# Designing a minibinder for a PTS sugar transporter subunit IIA

The target is PTS sugar transporter subunit IIA from a candidate division KSB1 bacterium.

Target sequence: MRLSEYLSESLILLDLNTESKTEAFRAMVSTLAHENMISEPHTFLKEVIAREEIEPTCVGHGIALPHARTQCVDRPVIIIARTKRGIPFTPIPKDRVHLIFMMGTPADAPNLYLQLLSQLCRLLHNGAFREQLLTATTSQEVLQLLSQEPECANMSLAAA

Starting binder: SAARRLIDRIISFFRSGEFTSEFFDLIDQLFADEDAYREFTERVADDEELMFLFRIARLYLFDQ

Modelled complex:
Amino acid sequence: MRLSEYLSESLILLDLNTESKTEAFRAMVSTLAHENMISEPHTFLKEVIAREEIEPTCVGHGIALPHARTQCVDRPVIIIARTKRGIPFTPIPKDRVHLIFMMGTPADAPNLYLQLLSQLCRLLHNGAFREQLLTATTSQEVLQLLSQEPECANMSLAAA
Amino acid sequence: SAARRLIDRIISFFRSGEFTSEFFDLIDQLFADEDAYREFTERVADDEELMFLFRIARLYLFDQ
Repeated sequence: MRLSEYLSESLILLDLNTESKTEAFRAMVSTLAHENMISEPHTFLKEVIAREEIEPTCVGHGIALPHARTQCVDRPVIIIARTKRGIPFTPIPKDRVHLIFMMGTPADAPNLYLQLLSQLCRLLHNGAFREQLLTATTSQEVLQLLSQEPECANMSLAAA
Repeated sequence: SAARRLIDRIISFFRSGEFTSEFFDLIDQLFADEDAYREFTERVADDEELMFLFRIARLYLFDQ
């Protein structure tokens, strides 16, 4: 599995200007809906918000992974957003997020979610790669970065 | 000592970048063992890269 298989330039938002987490989620889900990636946008949005309320998905380095396992998709969907100002994901100042990977996976295919998490760990553990994502100037550049094997990455996944 | 071996294996997976089903099985074992969990978090508390990867892996726990 490669993340780039689920992305296009239209699913990479380089200049998100929303001020809150909820506004960001609405914009990203609206884009997924506009691109015909999800069947029930309001349901998917509610599912993502509900999951975020269980435990915020900010993971450090200005990155968050809002997601839901959902009946709204038949295959994994991914949308990426970047914001220069950052968005507070919790009341804690260090939880300001600049790069968001929003994901939806089929509710009856939990292995696909594990494969996505495995790919995200592989790509994002590399600090130079994270910096390349933050400084890319076009959506095509981001898509190309995600299509290439990251430096020093070794992908040996049993199910991949 | 079993806790130490579990923790060392998890850290080895973090550093190799090999996030297989075996890695996630080890994460489940860590969460089930309060003493191992505490020792792991204390050991990696000052390592931002390991904490970052741990937080990503932790999402799996909340999605069960």

All structures and binding effects here are computed predictions, not measurements.

## Step 1

Problem: What does Y60→E + D63→E do in the binder's fourth helix?

Solution: The pair is computed to be neutral and is not kept. E60 lies against target L114, as tyrosine did. E63 preserves the salt bridge to target R51 and the hydrogen bond to H67, but loses those to Y113 and the R69 backbone. Binder L59 gains a backbone hydrogen bond to target Y113, which may compensate.

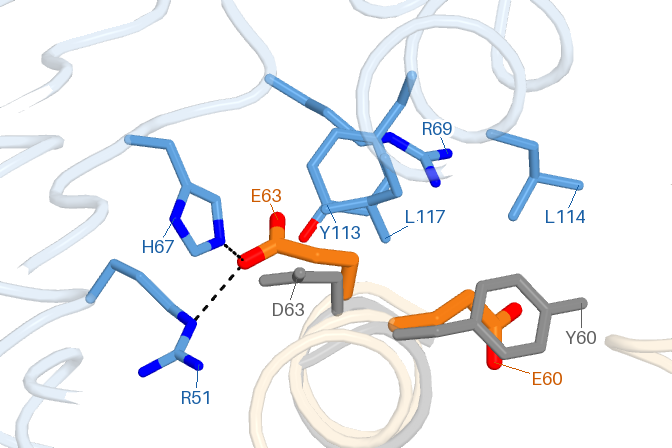
Y60→E + D63→E near target R51, H67, Y113 and L114, with old side chains gray, new ones orange and target residues blue. Here and below, any dashes link polar atoms that lie close in one sampled model; the text counts only contacts that most of the models share.

## Step 2

Problem: How does L59→V, in the same helix, fare?

Solution: The calculation favors it, making this the best design so far. Leucine touched target T57, L65 and H67. Valine retains only T57, but its backbone hydrogen-bonds to target R51. Elsewhere, binder F14 meets target H125 and binder R55 pairs with target D95. The shorter side chain may let the binder settle differently.

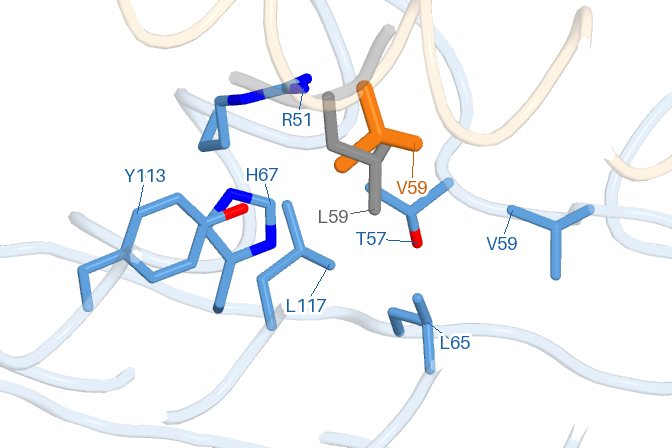
L59→V near target R51, T57, L65 and H67.

## Step 3

Problem: Does I7→V in the first helix matter?

Solution: It is computed to be unfavorable, so I7 stays. Neither residue touches the target steadily, yet binder F14 leaves target H125 and binder R55 leaves target D95, while binder F52 gains packing. Removing a methyl group may disturb the binder's own core.

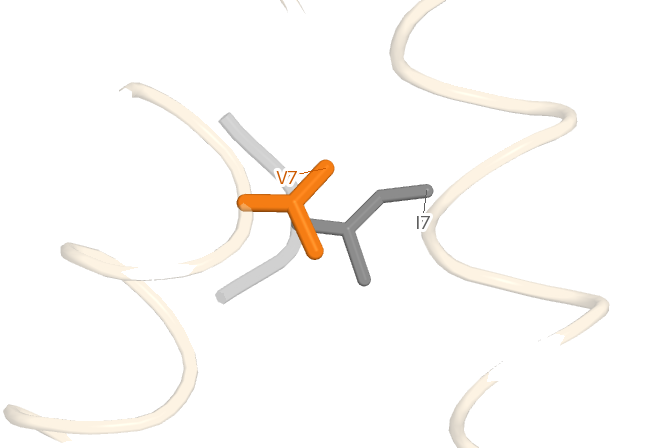
I7→V, with no target residue close enough to draw.

## Step 4

Problem: What follows from E48→A + V59→G, both in the fourth helix?

Solution: The pair is disfavored by the calculation and dropped. A48 only grazes target H61, which glutamate lay against. G59 keeps the backbone bond to target R51 but has no side chain for T57, and binder D63 loses its hydrogen bonds to target R69 and Y113. Glycine also tends to destabilize helices, though either mutation could be responsible.

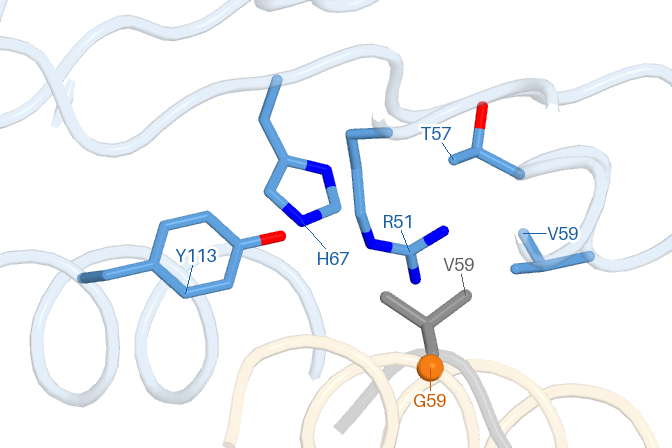
V59→G near target R51, T57 and H67.

## Step 5

Problem: What is the effect of R15→E + F19→H, in the first helix and the following loop?

Solution: The computed effect is unfavorable, and both are discarded. Binder R15 brushed target H125, whereas E15 has no steady partner. H19 still lies on target S118, C121 and R122 and hydrogen-bonds to the R122 backbone, but loses phenylalanine's H125 contact and backbone bond to S118. This patch may prefer a less polar ring, although the mutations are not separated.

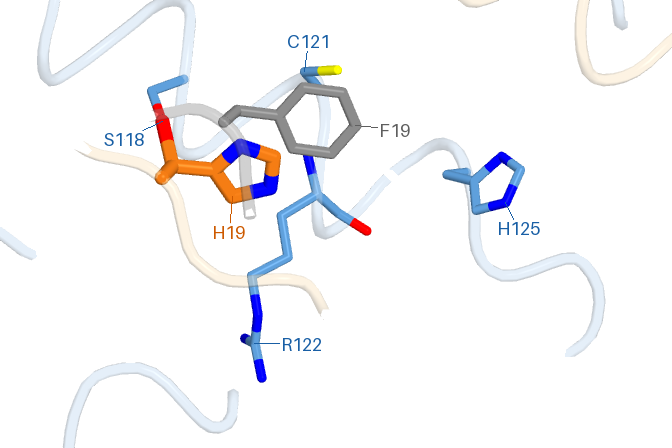
F19→H near target S118, C121, R122 and H125.

## Step 6

Problem: How does R55→M in the fourth helix compare with the best design so far?

Solution: The calculation finds little difference, and R55 stays. Methionine keeps the packing on target V59 but gives up the salt bridge to D95 and hydrogen bond to the C58 backbone. It also removes a positive charge near target K94, which may offset those losses.

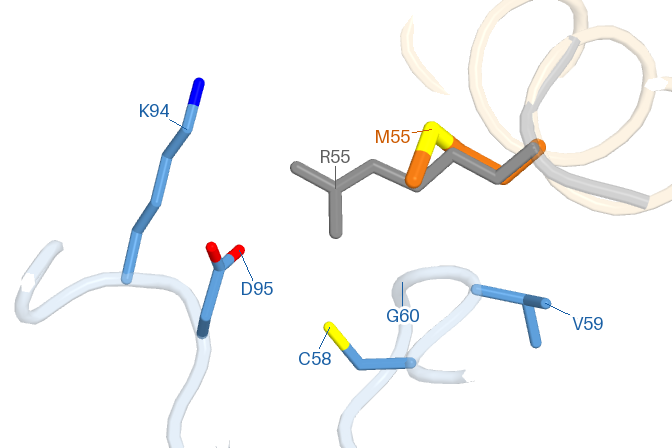
R55→M near target C58, V59, K94 and D95.

## Step 7

Problem: What happens with V59→R + D63→A in the fourth helix?

Solution: This pair is strongly disfavored by the calculation and is not kept. R59 forms a salt bridge to target E55 and hydrogen bonds to the P56 and C58 backbones, but brings positive charge close to target R51. A63 gives up aspartate's salt bridge to R51 and hydrogen bonds to H67, R69 and Y113. Repulsion and the lost polar network may both contribute.

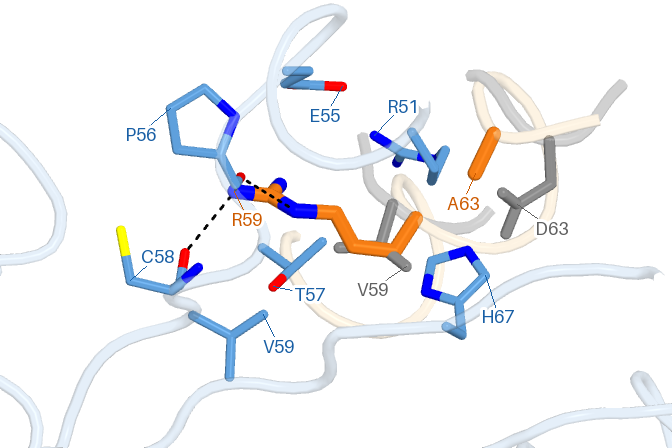
V59→R + D63→A near target R51, E55, P56, C58 and H67.

## Step 8

Problem: What does F14→I do in the first helix?

Solution: It is computed to be unfavorable, so F14 remains. Phenylalanine rests on target H125, while isoleucine merely skims C121. The salt bridge from binder R55 to target D95 also disappears. A flat ring may fit here better than a branched side chain.

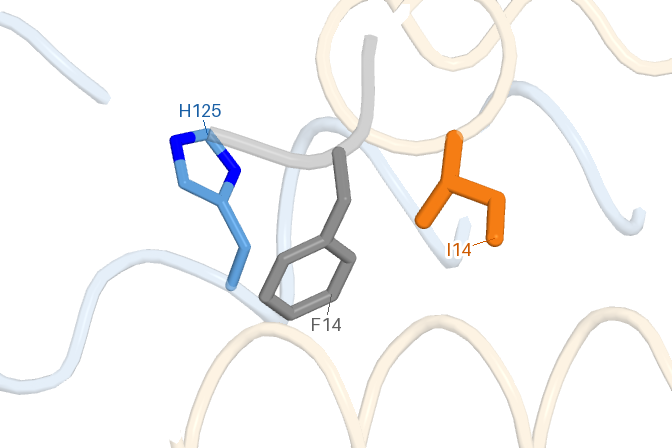
F14→I near target H125.

## Step 9

Problem: How does F19→W fare in the loop after the first helix?

Solution: The computed result is about level, and F19 is retained. Tryptophan preserves the backbone bond to target S118 and packing on S118 and C121, but not on R122 or H125. Binder F24 also leaves target L117. The contacts do not explain why these losses cost so little.

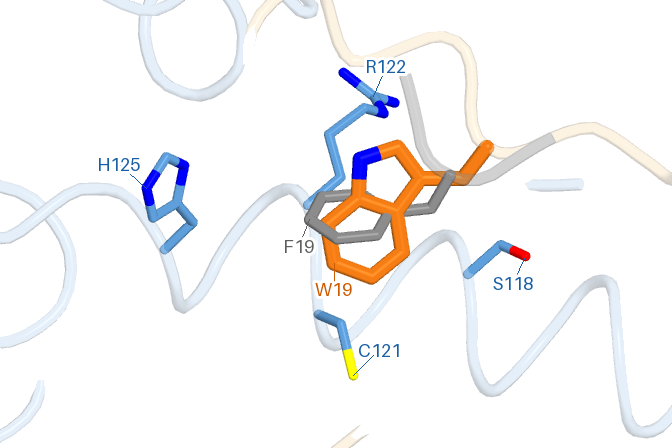
F19→W near target S118, C121, R122 and H125.

## Step 10

Problem: What comes of G17→M in that loop together with F52→E in the fourth helix?

Solution: The combination is computed to be highly unfavorable and is discarded. No reliable bound arrangement emerges, so new contacts cannot be described. Binder G17 had hardly touched target R122, whereas F52 had nestled against target V59, H61, L124 and H125. Putting a charge in that partly hydrophobic site is a plausible cause, but replacing a flexible loop glycine could also hurt.

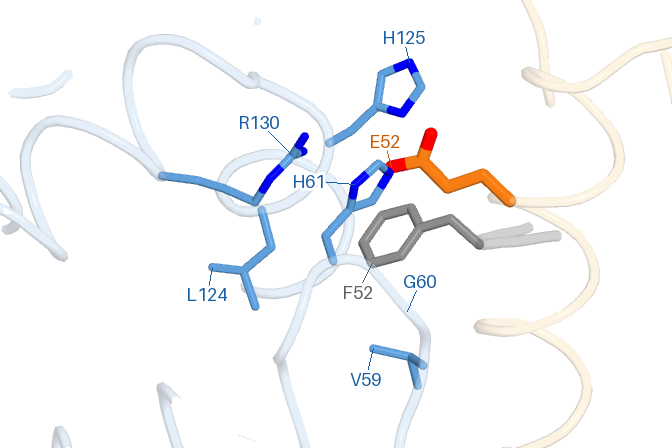
F52→E near target V59, H61, L124 and H125.

## Step 11

Problem: Does F62→A, late in the fourth helix, change anything?

Solution: The calculation is essentially indifferent, and F62 stays. Alanine loses target I54 but still touches E55, while binder F52 picks up target G60 and I63. The ring at position 62 appears dispensable.

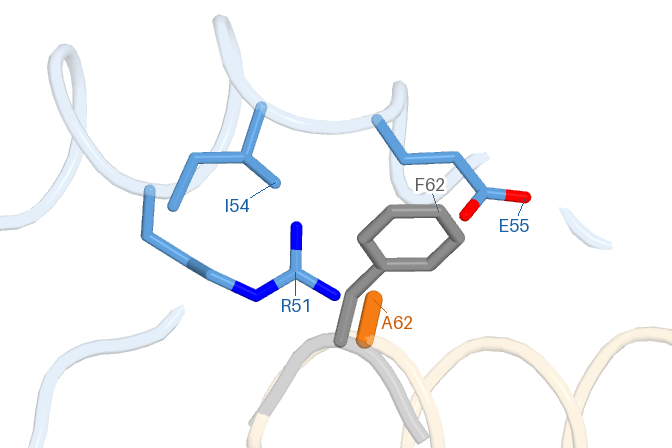
F62→A near target I54 and E55.

## Step 12

Problem: How does E48→D + E49→D, early in the fourth helix, perform?

Solution: It is computed to be favorable and becomes the best design so far. D48 has less contact with target H61 than glutamate did, but D49 hydrogen-bonds to H61, where E49 had only grazed target H125. Binder V59 loses target T57. The shorter acid at 49 may be better placed for the histidine, though neither mutation is tested alone.

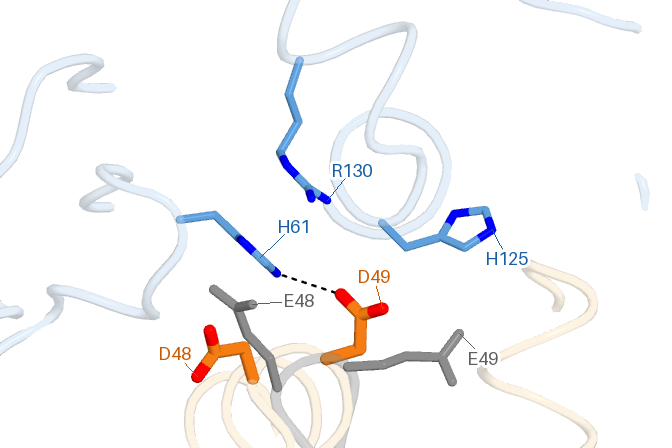
E48→D + E49→D near target H61, H125 and R130.

## Step 13

Problem: What if the binder then takes D48→L?

Solution: The calculation disfavors it, and D48 stays. Both residues only brush target H61, so the contacts offer no explanation. Leucine may suit the start of a helix less well than aspartate.

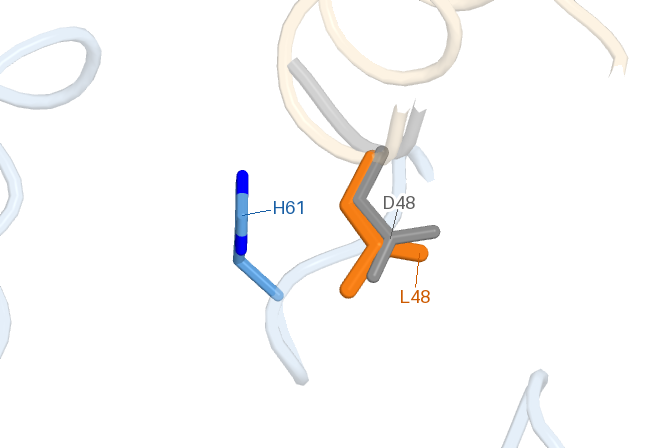
D48→L near target H61.

## Step 14

Problem: What is the effect of M51→Y in the fourth helix?

Solution: It is favored by the calculation and carried forward. Methionine scarcely reached target K94. Tyrosine lies against G60 and K94 and hydrogen-bonds to D95. Binder R55 switches from target D95 to a salt bridge with E55 and a hydrogen bond to the P56 backbone, and binder V59 regains target T57. A ring with a polar tip seems well matched to this charged loop surface.

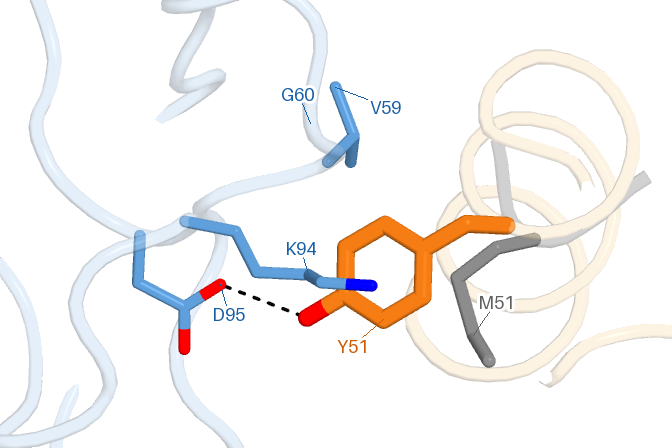
M51→Y near target G60, K94 and D95.

## Step 15

Problem: How does D46→E + F54→Y, in the preceding loop and the fourth helix respectively, compare?

Solution: No clear change is computed, and neither is kept. These positions make no steady target contact before or after, and both mutations are conservative.

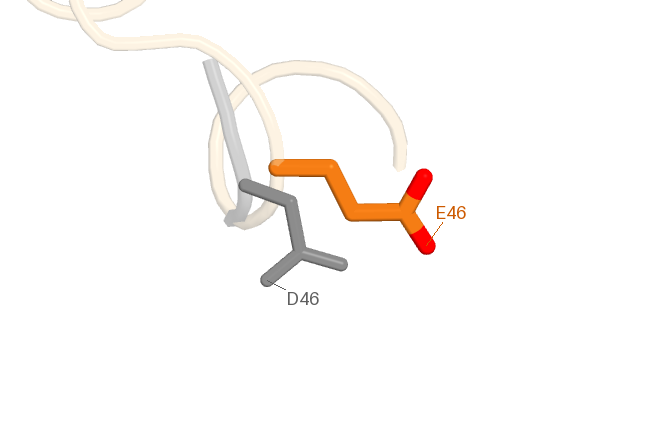
D46→E, with no target residue close enough to draw.

## Step 16

Problem: What does R43→L do in the third helix?

Solution: It is computed to be neutral, so R43 remains. Neither side chain engages the target steadily, and this charge seems to matter little to predicted binding.

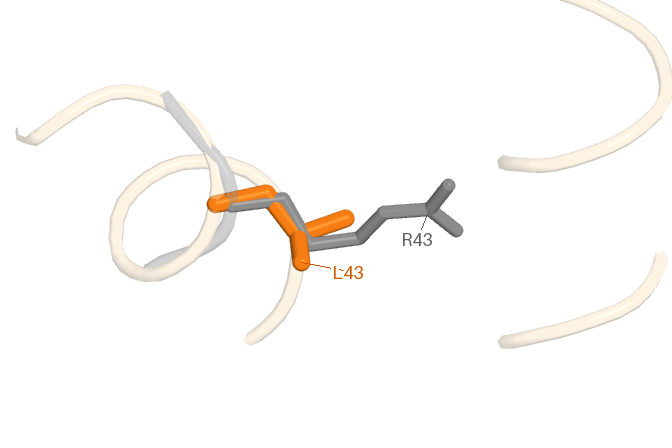
R43→L, with no target residue close enough to draw.

## Step 17

Problem: How does D48→P fare near the start of the fourth helix?

Solution: The calculation rates it about equal, and D48 is retained. Aspartate skims target H61 and K94, while P48 makes a backbone hydrogen bond to H61. Proline, like aspartate, is often comfortable in a helix's first turn, which could explain why it is tolerated where leucine is not.

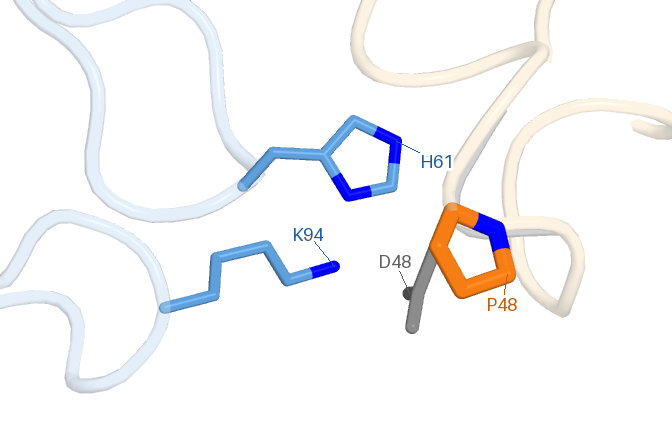
D48→P near target H61 and K94.

## Step 18

Problem: What follows from F14→L in the first helix?

Solution: It is computed to be strongly unfavorable and is dropped. Leucine still touches target H125, although binder F19 loses packing on target S118 and binder F52 gains C121. These shifts hardly explain so large an effect. Together with F14→I, the result suggests that the ring matters, perhaps by supporting the neighboring loop.

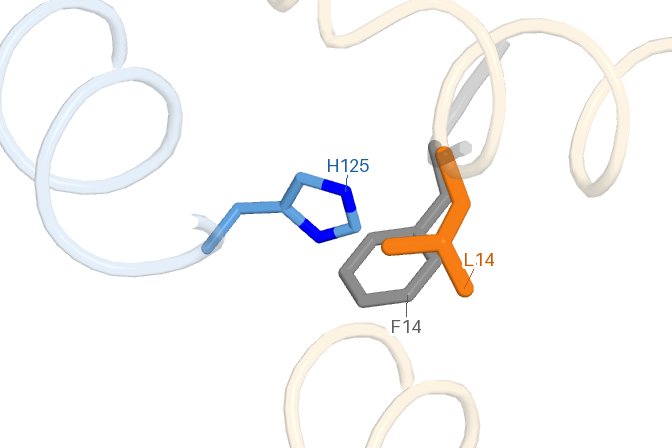
F14→L near target H125.

## What this target wants from a binder

The best design overall comes from step 14 and carries E48→D + E49→D + M51→Y + L59→V. The calculation favors it over the start by a large margin and predicts its interface confidently.

Final binder: SAARRLIDRIISFFRSGEFTSEFFDLIDQLFADEDAYREFTERVADDDDLYFLFRIARVYLFDQ

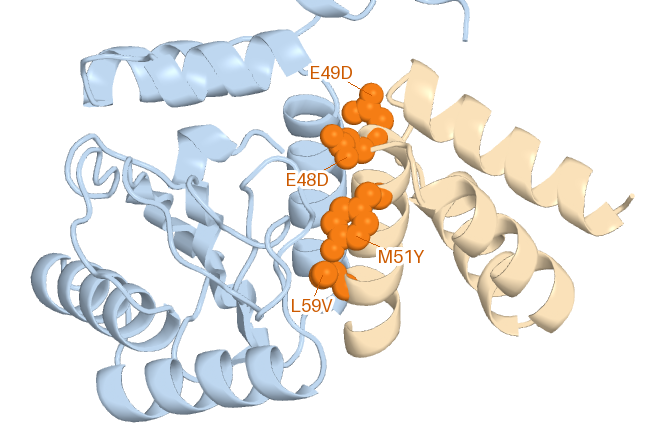
The final complex, with the target pale blue, the binder pale orange and side chains that differ from the start as orange spheres.

The predictions favor aromatic binder residues around target C121 and H125: phenylalanine at 14, phenylalanine or tryptophan at 19, and probably phenylalanine at 52, which also covers target V59, H61 and L124. Binder F24 and I56 add hydrophobic packing, though neither was varied.

Along the fourth helix, they favor the aspartate pair at 48 and 49 beside target H61, tyrosine at 51 reaching target D95, and a compact valine at 59 against target T57. An acid at binder position 63 complements target R51 and H67. Binder positions 55 and 62 tolerate nonpolar replacements, and the mutations tried at 43, 46 and 54 make little computed difference.

The predictions argue against aliphatic replacements for binder F14, leucine at 48 and trimming I7. Histidine at 19, glutamate at 52, glycine or arginine at 59 and alanine at 63 also warrant caution, although each is disfavored only as part of a pair.